# An antibody Fv against sigma-70 region 2

The starting design is an antibody Fv that sits mainly along a helix near the N-terminus of its target, sigma-70 region 2 from Sinomicrobium.

Target: MYNPMQRHILNRKLYQLFKAEQLEGFHDALKLLAQKIDWYVTAHSTDEEETTRIIQEIFIRLWMNRQHLEYDTFENTIHAVTYKVTLQFFENPEDALR

Starting design: VH: EVQLVQSGGDLVQPGGSLRLSCAVSGFPVSGSGMTWVRQAPGRGLEWVSLIGYGGYKAYADSVKGRFTISRDNSKNTLYLQMNSLRVEDTAVYYCARMDLDDEDDELTDYWGQGTLVTVSS VL: DIQMTQSPSALSASVGDRVTITCQASQDIIFIFNWYQQKPGKAPKLLIYDSSHLHTGVPSRFSGGGSGTDFTFTISSLQPEDIATYYCHQYWNTPWTFGQGTKVELK

Backbone model:
Amino acid sequence: MYNPMQRHILNRKLYQLFKAEQLEGFHDALKLLAQKIDWYVTAHSTDEEETTRIIQEIFIRLWMNRQHLEYDTFENTIHAVTYKVTLQFFENPEDALR
Amino acid sequence: EVQLVQSGGDLVQPGGSLRLSCAVSGFPVSGSGMTWVRQAPGRGLEWVSLIGYGGYKAYADSVKGRFTISRDNSKNTLYLQMNSLRVEDTAVYYCARMDLDDEDDELTDYWGQGTLVTVSS
Amino acid sequence: DIQMTQSPSALSASVGDRVTITCQASQDIIFIFNWYQQKPGKAPKLLIYDSSHLHTGVPSRFSGGGSGTDFTFTISSLQPEDIATYYCHQYWNTPWTFGQGTKVELK
């Protein structure tokens, strides 16, 4: 559980890494996203490989649509994608992993 | 121009109280993460407290329950109320803005000039 | 609480030498980590933020790197004005913590 200062730091830094045009920030962006959403994903699965795959899928969807991200809605967008992808894995696990 | 002007340092006896002030110009304290850092003579830097977004406050374990961080937005001033002072609280106290800049990714690096607090019999 | 272990505590070097300081965090702090310089009687000055980014106006002889728990700070060619104490700092989680400091002196 993150305090308000940590949440502020995470949101701002993650947004800036997503909007950057260079790939050297890719791994750091994934690490920060994982820190932000791990609590939700691990509430649905204790399998490390499964939780890694879910987090990676969430990251890919956000990354592929990064041109549509706006700071004012960024956190809500992350939560919405996290919810959607996590449900897809447990409603249709074979499809979500593919 | 950004300025953090500190006042309130003094010599006090153990068990006494003191309030440090940090008058800020150049940015609003209300929208900023503000921090107190101290340095005992000949020693390293020690984080003391912060006040952040939504009024979130945090303290070092060594000062918890004795020190209170606050701000007065109408005076654009940061405070540290220090109660039940101990000899080990003797230090130069700095106020600082250690927060993300609103317009870029660079961490802000604004510091006051420091003020000496001496706790001695 | 996150412990920051800085090494060495002091070093002596000649003008022009490459100087390296390390800092280890007791837990993963990603890259939410800074290097400060402090001269006697002065407030600390930010040199490097988020592990590797030079703060505005800092000379390019200063550099930093690392992620997770292991971080490095380098002065590629020591200058006389670089004589100071250097501190690492994590701001990932409260209590925020500094390393113990490294005093850099001329040989």

Numbering is sequential along each chain. Binder residues are marked VH or VL, and unmarked residues belong to the target. All structures and outcomes are model predictions, so experiments might show otherwise.

In CDR-H2, VH Tyr53 lies against Met5 and His8, and VH Tyr56 against Asn3 and Pro4, while the CDR-H3 backbone hydrogen-bonds to Arg12. VL Tyr91 rests on Ile9 and Lys13, and VL Asp50 forms a salt bridge with that lysine. VL Trp92 covers Leu10, and VL Ile30 and VL Phe31 reach the helix carrying Leu32.

## The VH loops along the target helix

Q: Is the VH G52T variant predicted to bind better than the starting design, worse, or the same?

A: Worse. The glycine has no steady target contact, whereas threonine leans on Met5. The backbone of VH Asp104 gains a hydrogen bond to Gln16, and VH Tyr56 stops packing against Asn3. This exchange does not clearly explain the decline, and the replacement is dropped.

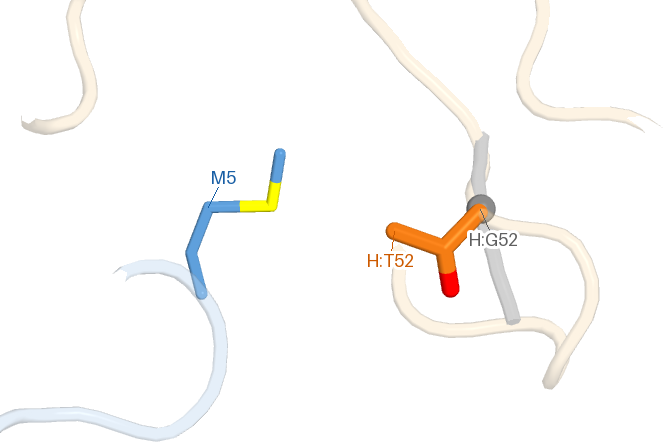
VH G52T beside Met5, with the old side chain in gray, the new one in orange and target residues in blue. In every panel, a dashed line is a polar contact in that particular model; only those that persist from model to model count as bonds in the text.

Q: Does VH G33H/D102P favour or disfavour predicted binding?

A: It favours it, and this becomes the best design so far. Where glycine made no lasting contact, VH His33 meets Met5 and His8 and hydrogen-bonds to the latter. VH Pro102 trades the aspartate's backbone hydrogen bond to Arg12 for packing against Arg12 and Tyr71. Histidine may fill a gap and proline may stiffen CDR-H3, but this trial cannot separate their effects.

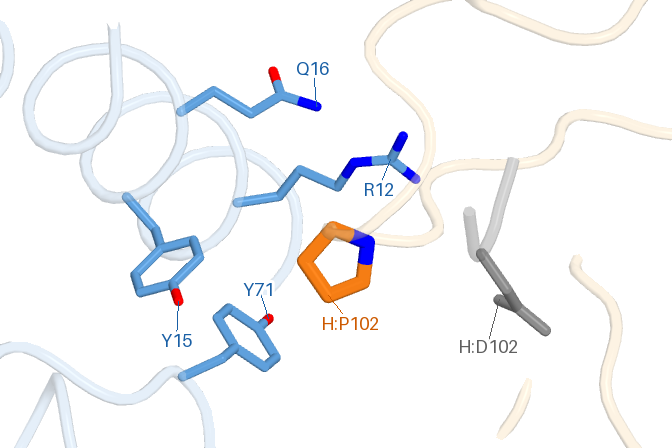
VH D102P with Arg12, Tyr15, Gln16 and Tyr71.

Q: Does VH Y56H/D101N/D105Y make the binder less effective in the model?

A: Yes, far less effective, and it is discarded. Beforehand, VH Tyr56 covers Asn3, Pro4 and Met5, VH Asp101 grazes Arg12 and Gln16, and VH Asp105 has no stable contact. The variant cannot be placed reliably on the target, so its contacts are unknown. Losing the broad tyrosine ring is one possible cause, but any of the replacements could be responsible.

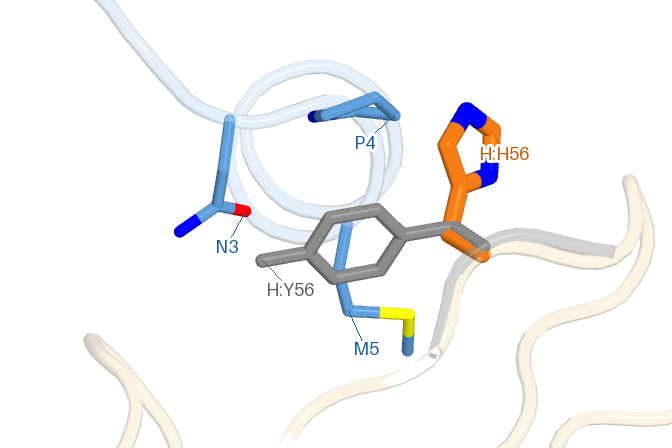
VH Y56H laid onto the earlier design's pose, beside Asn3, Pro4 and Met5.

## CDR-H3 and target Arg12

Q: Is VH P102D bad news for predicted binding?

A: Yes, very bad news. The restored aspartate only brushes Gln16, giving up the proline's packing against Arg12 and Tyr71. Because VH His33 remains, this trial isolates the proline and shows that it matters in this background. The proline stays.

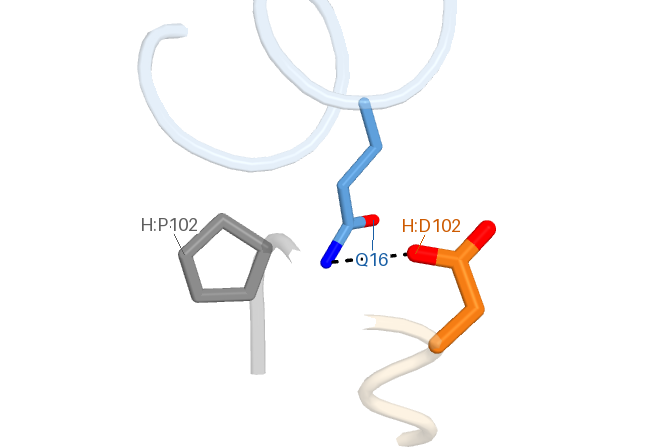
VH P102D beside Gln16.

Q: How does VH D104Y compare with the best design so far in predicted affinity?

A: It falls far short and is set aside. The aspartate makes only marginal contact with Arg12, and the tyrosine variant has no dependable modelled position. Contacts do not explain so large a loss, though the small acidic side chain may support the loop's shape or complement the arginine's charge.

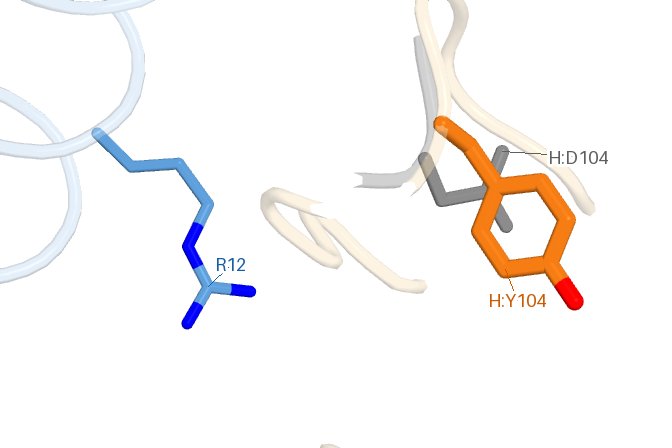
VH D104Y beside Arg12.

## Around CDR-H2 and CDR-L3

Q: Is VH G54D expected to bind better than the best design so far, worse, or the same?

A: Better, and it is carried forward. Glycine offers no steady contact, while aspartate lies against His8 and hydrogen-bonds to it. VH Tyr53 also regains packing on His8, although VH His33 loses its hydrogen bond there. A carboxylate is a good acceptor for a histidine NH, which plausibly accounts for the gain.

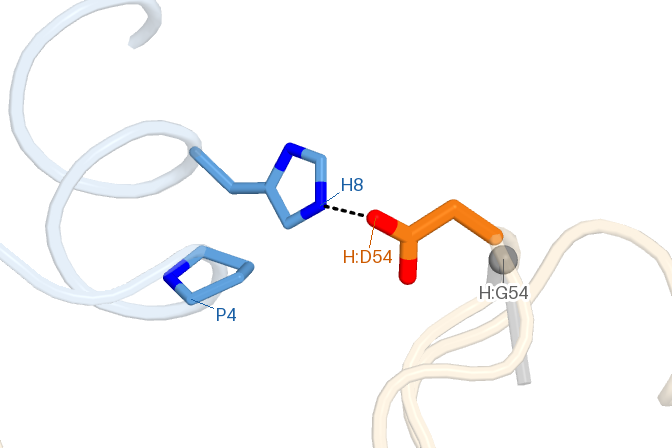
VH G54D with Pro4 and His8.

Q: Does VH A58G favour or disfavour modelled binding?

A: Neither, it seems. Both alanine and glycine lack steady contact with the target, so removing the methyl group probably leaves the interface undisturbed. Alanine is retained.

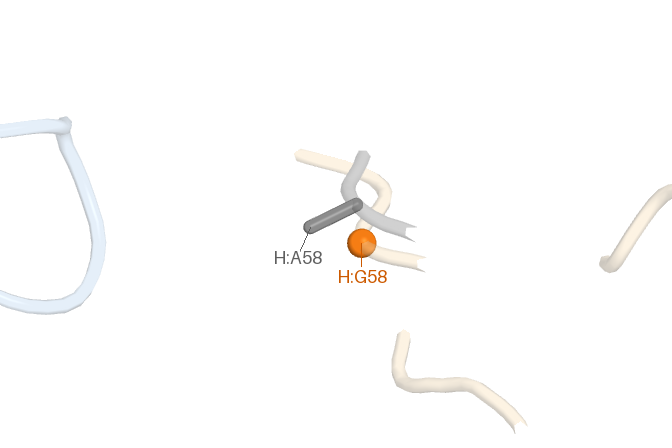
VH A58G, with no target residue close enough to draw.

Q: Is VH D101G/VL N93K predicted to make the binder less effective?

A: Yes, less effective, and the pair is rejected. VH Gly101 only skims Arg12, where the aspartate had a backbone hydrogen bond. VL Asn93 hydrogen-bonds to Asn3 and rests against Gln6, but lysine hardly reaches Gln6, and neighbouring VL Trp92 loses its backbone bond to that residue. The lost bonds probably matter, though neither replacement can be blamed alone.

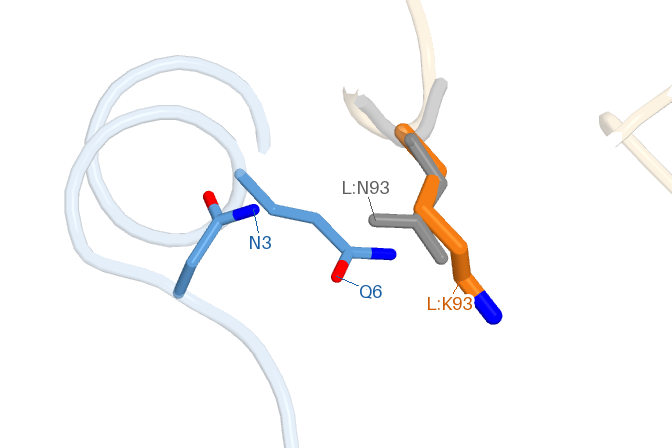
VL N93K with Asn3 and Gln6.

Q: Is VH G52T/D101G with VL T94E bad news for computed binding?

A: No, it is good news, and all three enter the best design so far. VH Thr52 packs against Met5 and His8, where glycine only grazed Met5. VH Gly101 keeps the backbone hydrogen bond to Arg12 this time, and VH Pro102 gains one. VL Glu94 loses the threonine's hydrogen bond to Asn3, while VL Asn93 switches its bond from Asn3 to Gln6.

Both VH replacements appeared earlier in losing variants, so their value may depend on their neighbours, such as VH Asp54. No single replacement can claim the gain.

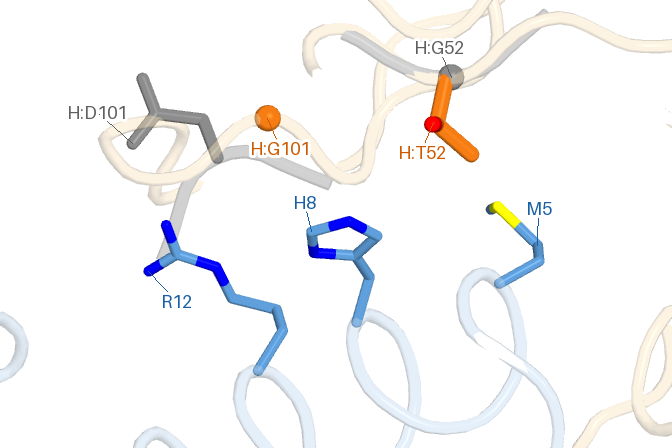
VH G52T/D101G with Met5, His8 and Arg12.

## The loops and their flanks

Q: How does VH E103D/T108G compare with the best design so far in expected affinity?

A: It matches it closely and is not adopted. VH Asp103 forms a salt bridge with Arg12, which the glutamate scarcely touched, but VH Pro102 loses its backbone bond to the same arginine. These effects may cancel. VH position 108 has no steady target contact in either form.

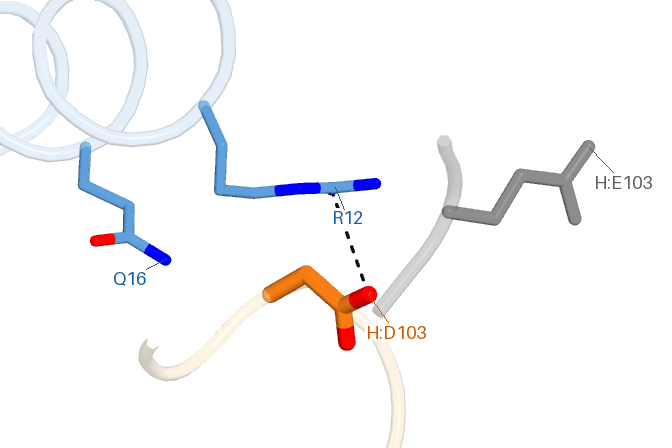
VH E103D with Arg12 and Gln16.

Q: Is VH P28T better, worse, or the same for predicted binding?

A: About the same. Neither proline nor threonine engages the target from this part of CDR-H1, and the design keeps its proline.

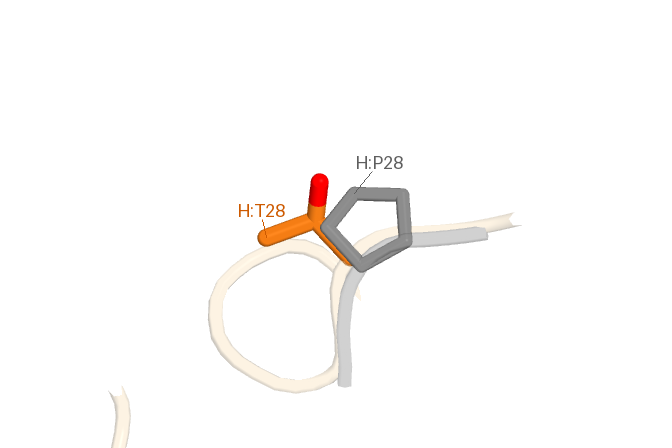
VH P28T, with no target residue near enough to show.

Q: Does VH Y53T/VL N93S favour or disfavour binding in the model?

A: Apparently neither, so the pair is left out. The smaller side chains give up the tyrosine's packing on His8 and the asparagine's hydrogen bond to Gln6. Meanwhile VH Leu100 settles against His8 and VH Tyr56 against Asn3, which may compensate.

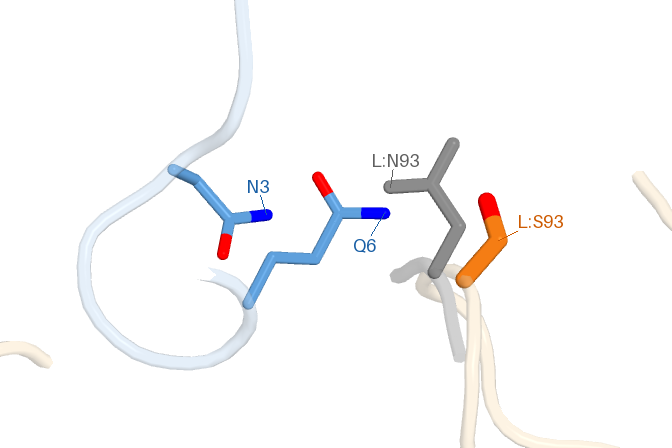
VL N93S with Asn3 and Gln6.

## The loops surrounding target His8

Q: Is VH H33M expected to make the binder less effective?

A: Yes, less effective, so histidine stays. Methionine keeps the packing against His8 but loses Met5, and VH Thr52 also loses its hold on Met5. A flat, rigid ring may span the two target residues better than a flexible chain does.

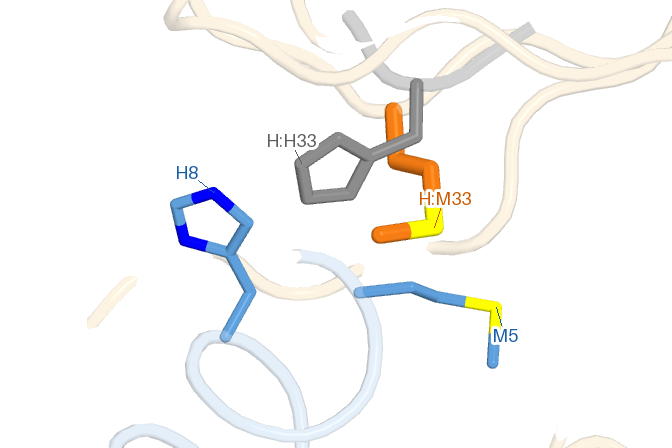
VH H33M with Met5 and His8.

Q: Is VH D54E/P102D bad news for predicted binding?

A: No, neither good nor bad, and it is not kept. VH Glu54 preserves the hydrogen bond to His8 and adds packing there. VH Asp102 loses the proline's backbone bond to Arg12 and its contact with Tyr71, while VH Leu100 gains contacts with His8 and Gln16. Since VH P102D alone was very costly earlier, the glutamate or the replacements adopted since then may cushion the loss.

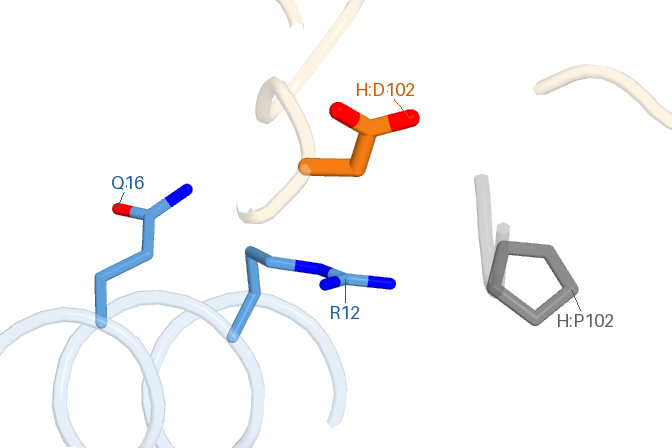
VH P102D with Arg12 and Gln16.

Q: How does VH H33Y/VL Y91V compare with the best design so far in modelled affinity?

A: It falls far short and is discarded. VH Tyr33 keeps the histidine's contacts with Met5 and His8 and adds a hydrogen bond to His8. VL Val91 only grazes Ile9, whereas tyrosine covered Ile9 and Lys13 and hydrogen-bonded to the lysine. That loss looks the likelier cause, although the replacements are not tested separately and contacts with Arg12 and Lys31 also suffer.

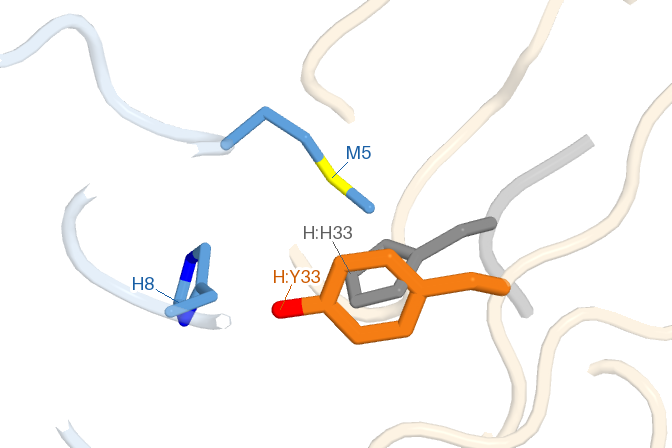
VH H33Y with Met5 and His8.

Q: Is VH T52H/P102Y with VL E94N predicted to bind better, worse, or the same?

A: Far worse, and none of it is kept. VH His52 holds Met5 but loses the threonine's contact with His8. VH Tyr102 leaves Arg12 and Tyr71 to hydrogen-bond with His8, and VH Asp54 loses its own bond there. VL position 94 stays at the margin, near Asn3. The larger VH side chains may disturb the arrangement around His8, but their shares are unknown.

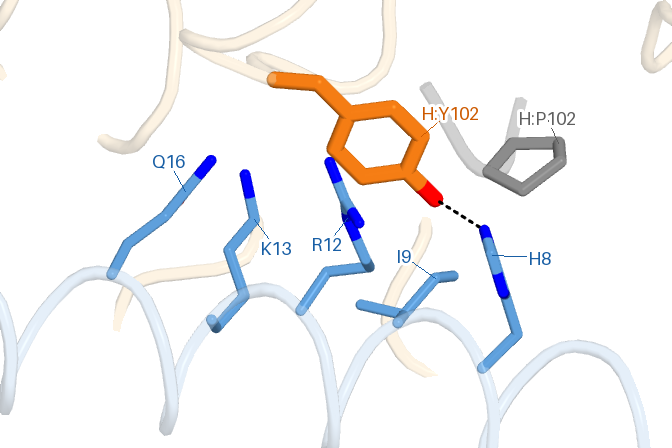
VH P102Y with His8, Ile9, Arg12, Lys13 and Gln16.

## The whole interface

The best design overall carries VH G33H/G52T/G54D/D101G/D102P and VL T94E. It is predicted to bind far better than the starting design, with moderate confidence in the modelled interface.

Final design: VH: EVQLVQSGGDLVQPGGSLRLSCAVSGFPVSGSHMTWVRQAPGRGLEWVSLITYDGYKAYADSVKGRFTISRDNSKNTLYLQMNSLRVEDTAVYYCARMDLGPEDDELTDYWGQGTLVTVSS VL: DIQMTQSPSALSASVGDRVTITCQASQDIIFIFNWYQQKPGKAPKLLIYDSSHLHTGVPSRFSGGGSGTDFTFTISSLQPEDIATYYCHQYWNEPWTFGQGTKVELK

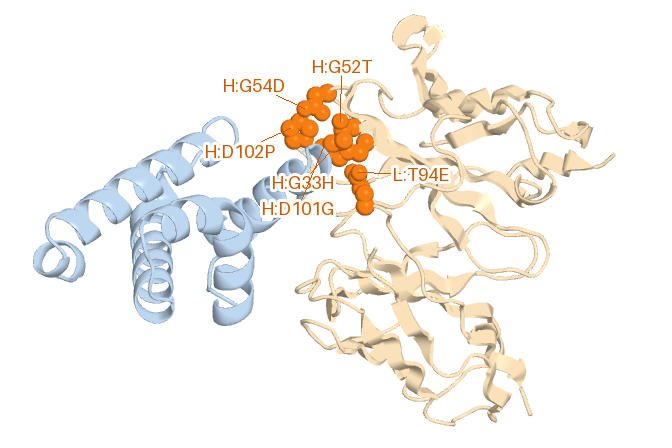
The final complex, with the target in pale blue, the binder in pale orange and the side chains that differ from the start as orange spheres.

Around Pro4, Met5 and His8, the predictions favour a histidine ring at VH 33 and an acidic hydrogen-bond acceptor at VH 54, alongside VH Tyr56. Threonine at VH 52 succeeds only in combination. At Arg12 they favour a CDR-H3 that offers its backbone, with aspartate at VH 104 and proline at VH 102, which also reaches Tyr71. On the VL side, the favoured designs keep VL Tyr91 and VL Trp92 over Ile9 and Leu10, VL Asp50 paired with Lys13, and hydrophobic CDR-L1 side chains against Leu32.

The predictions argue against methionine at VH 33, tyrosine at VH 104 and, in at least one background, aspartate at VH 102. Combined replacements also suggest caution about shrinking VL Tyr91, replacing VH Tyr56 or enlarging VH 52 and 102 together. A new contact is best weighed against the contacts it displaces.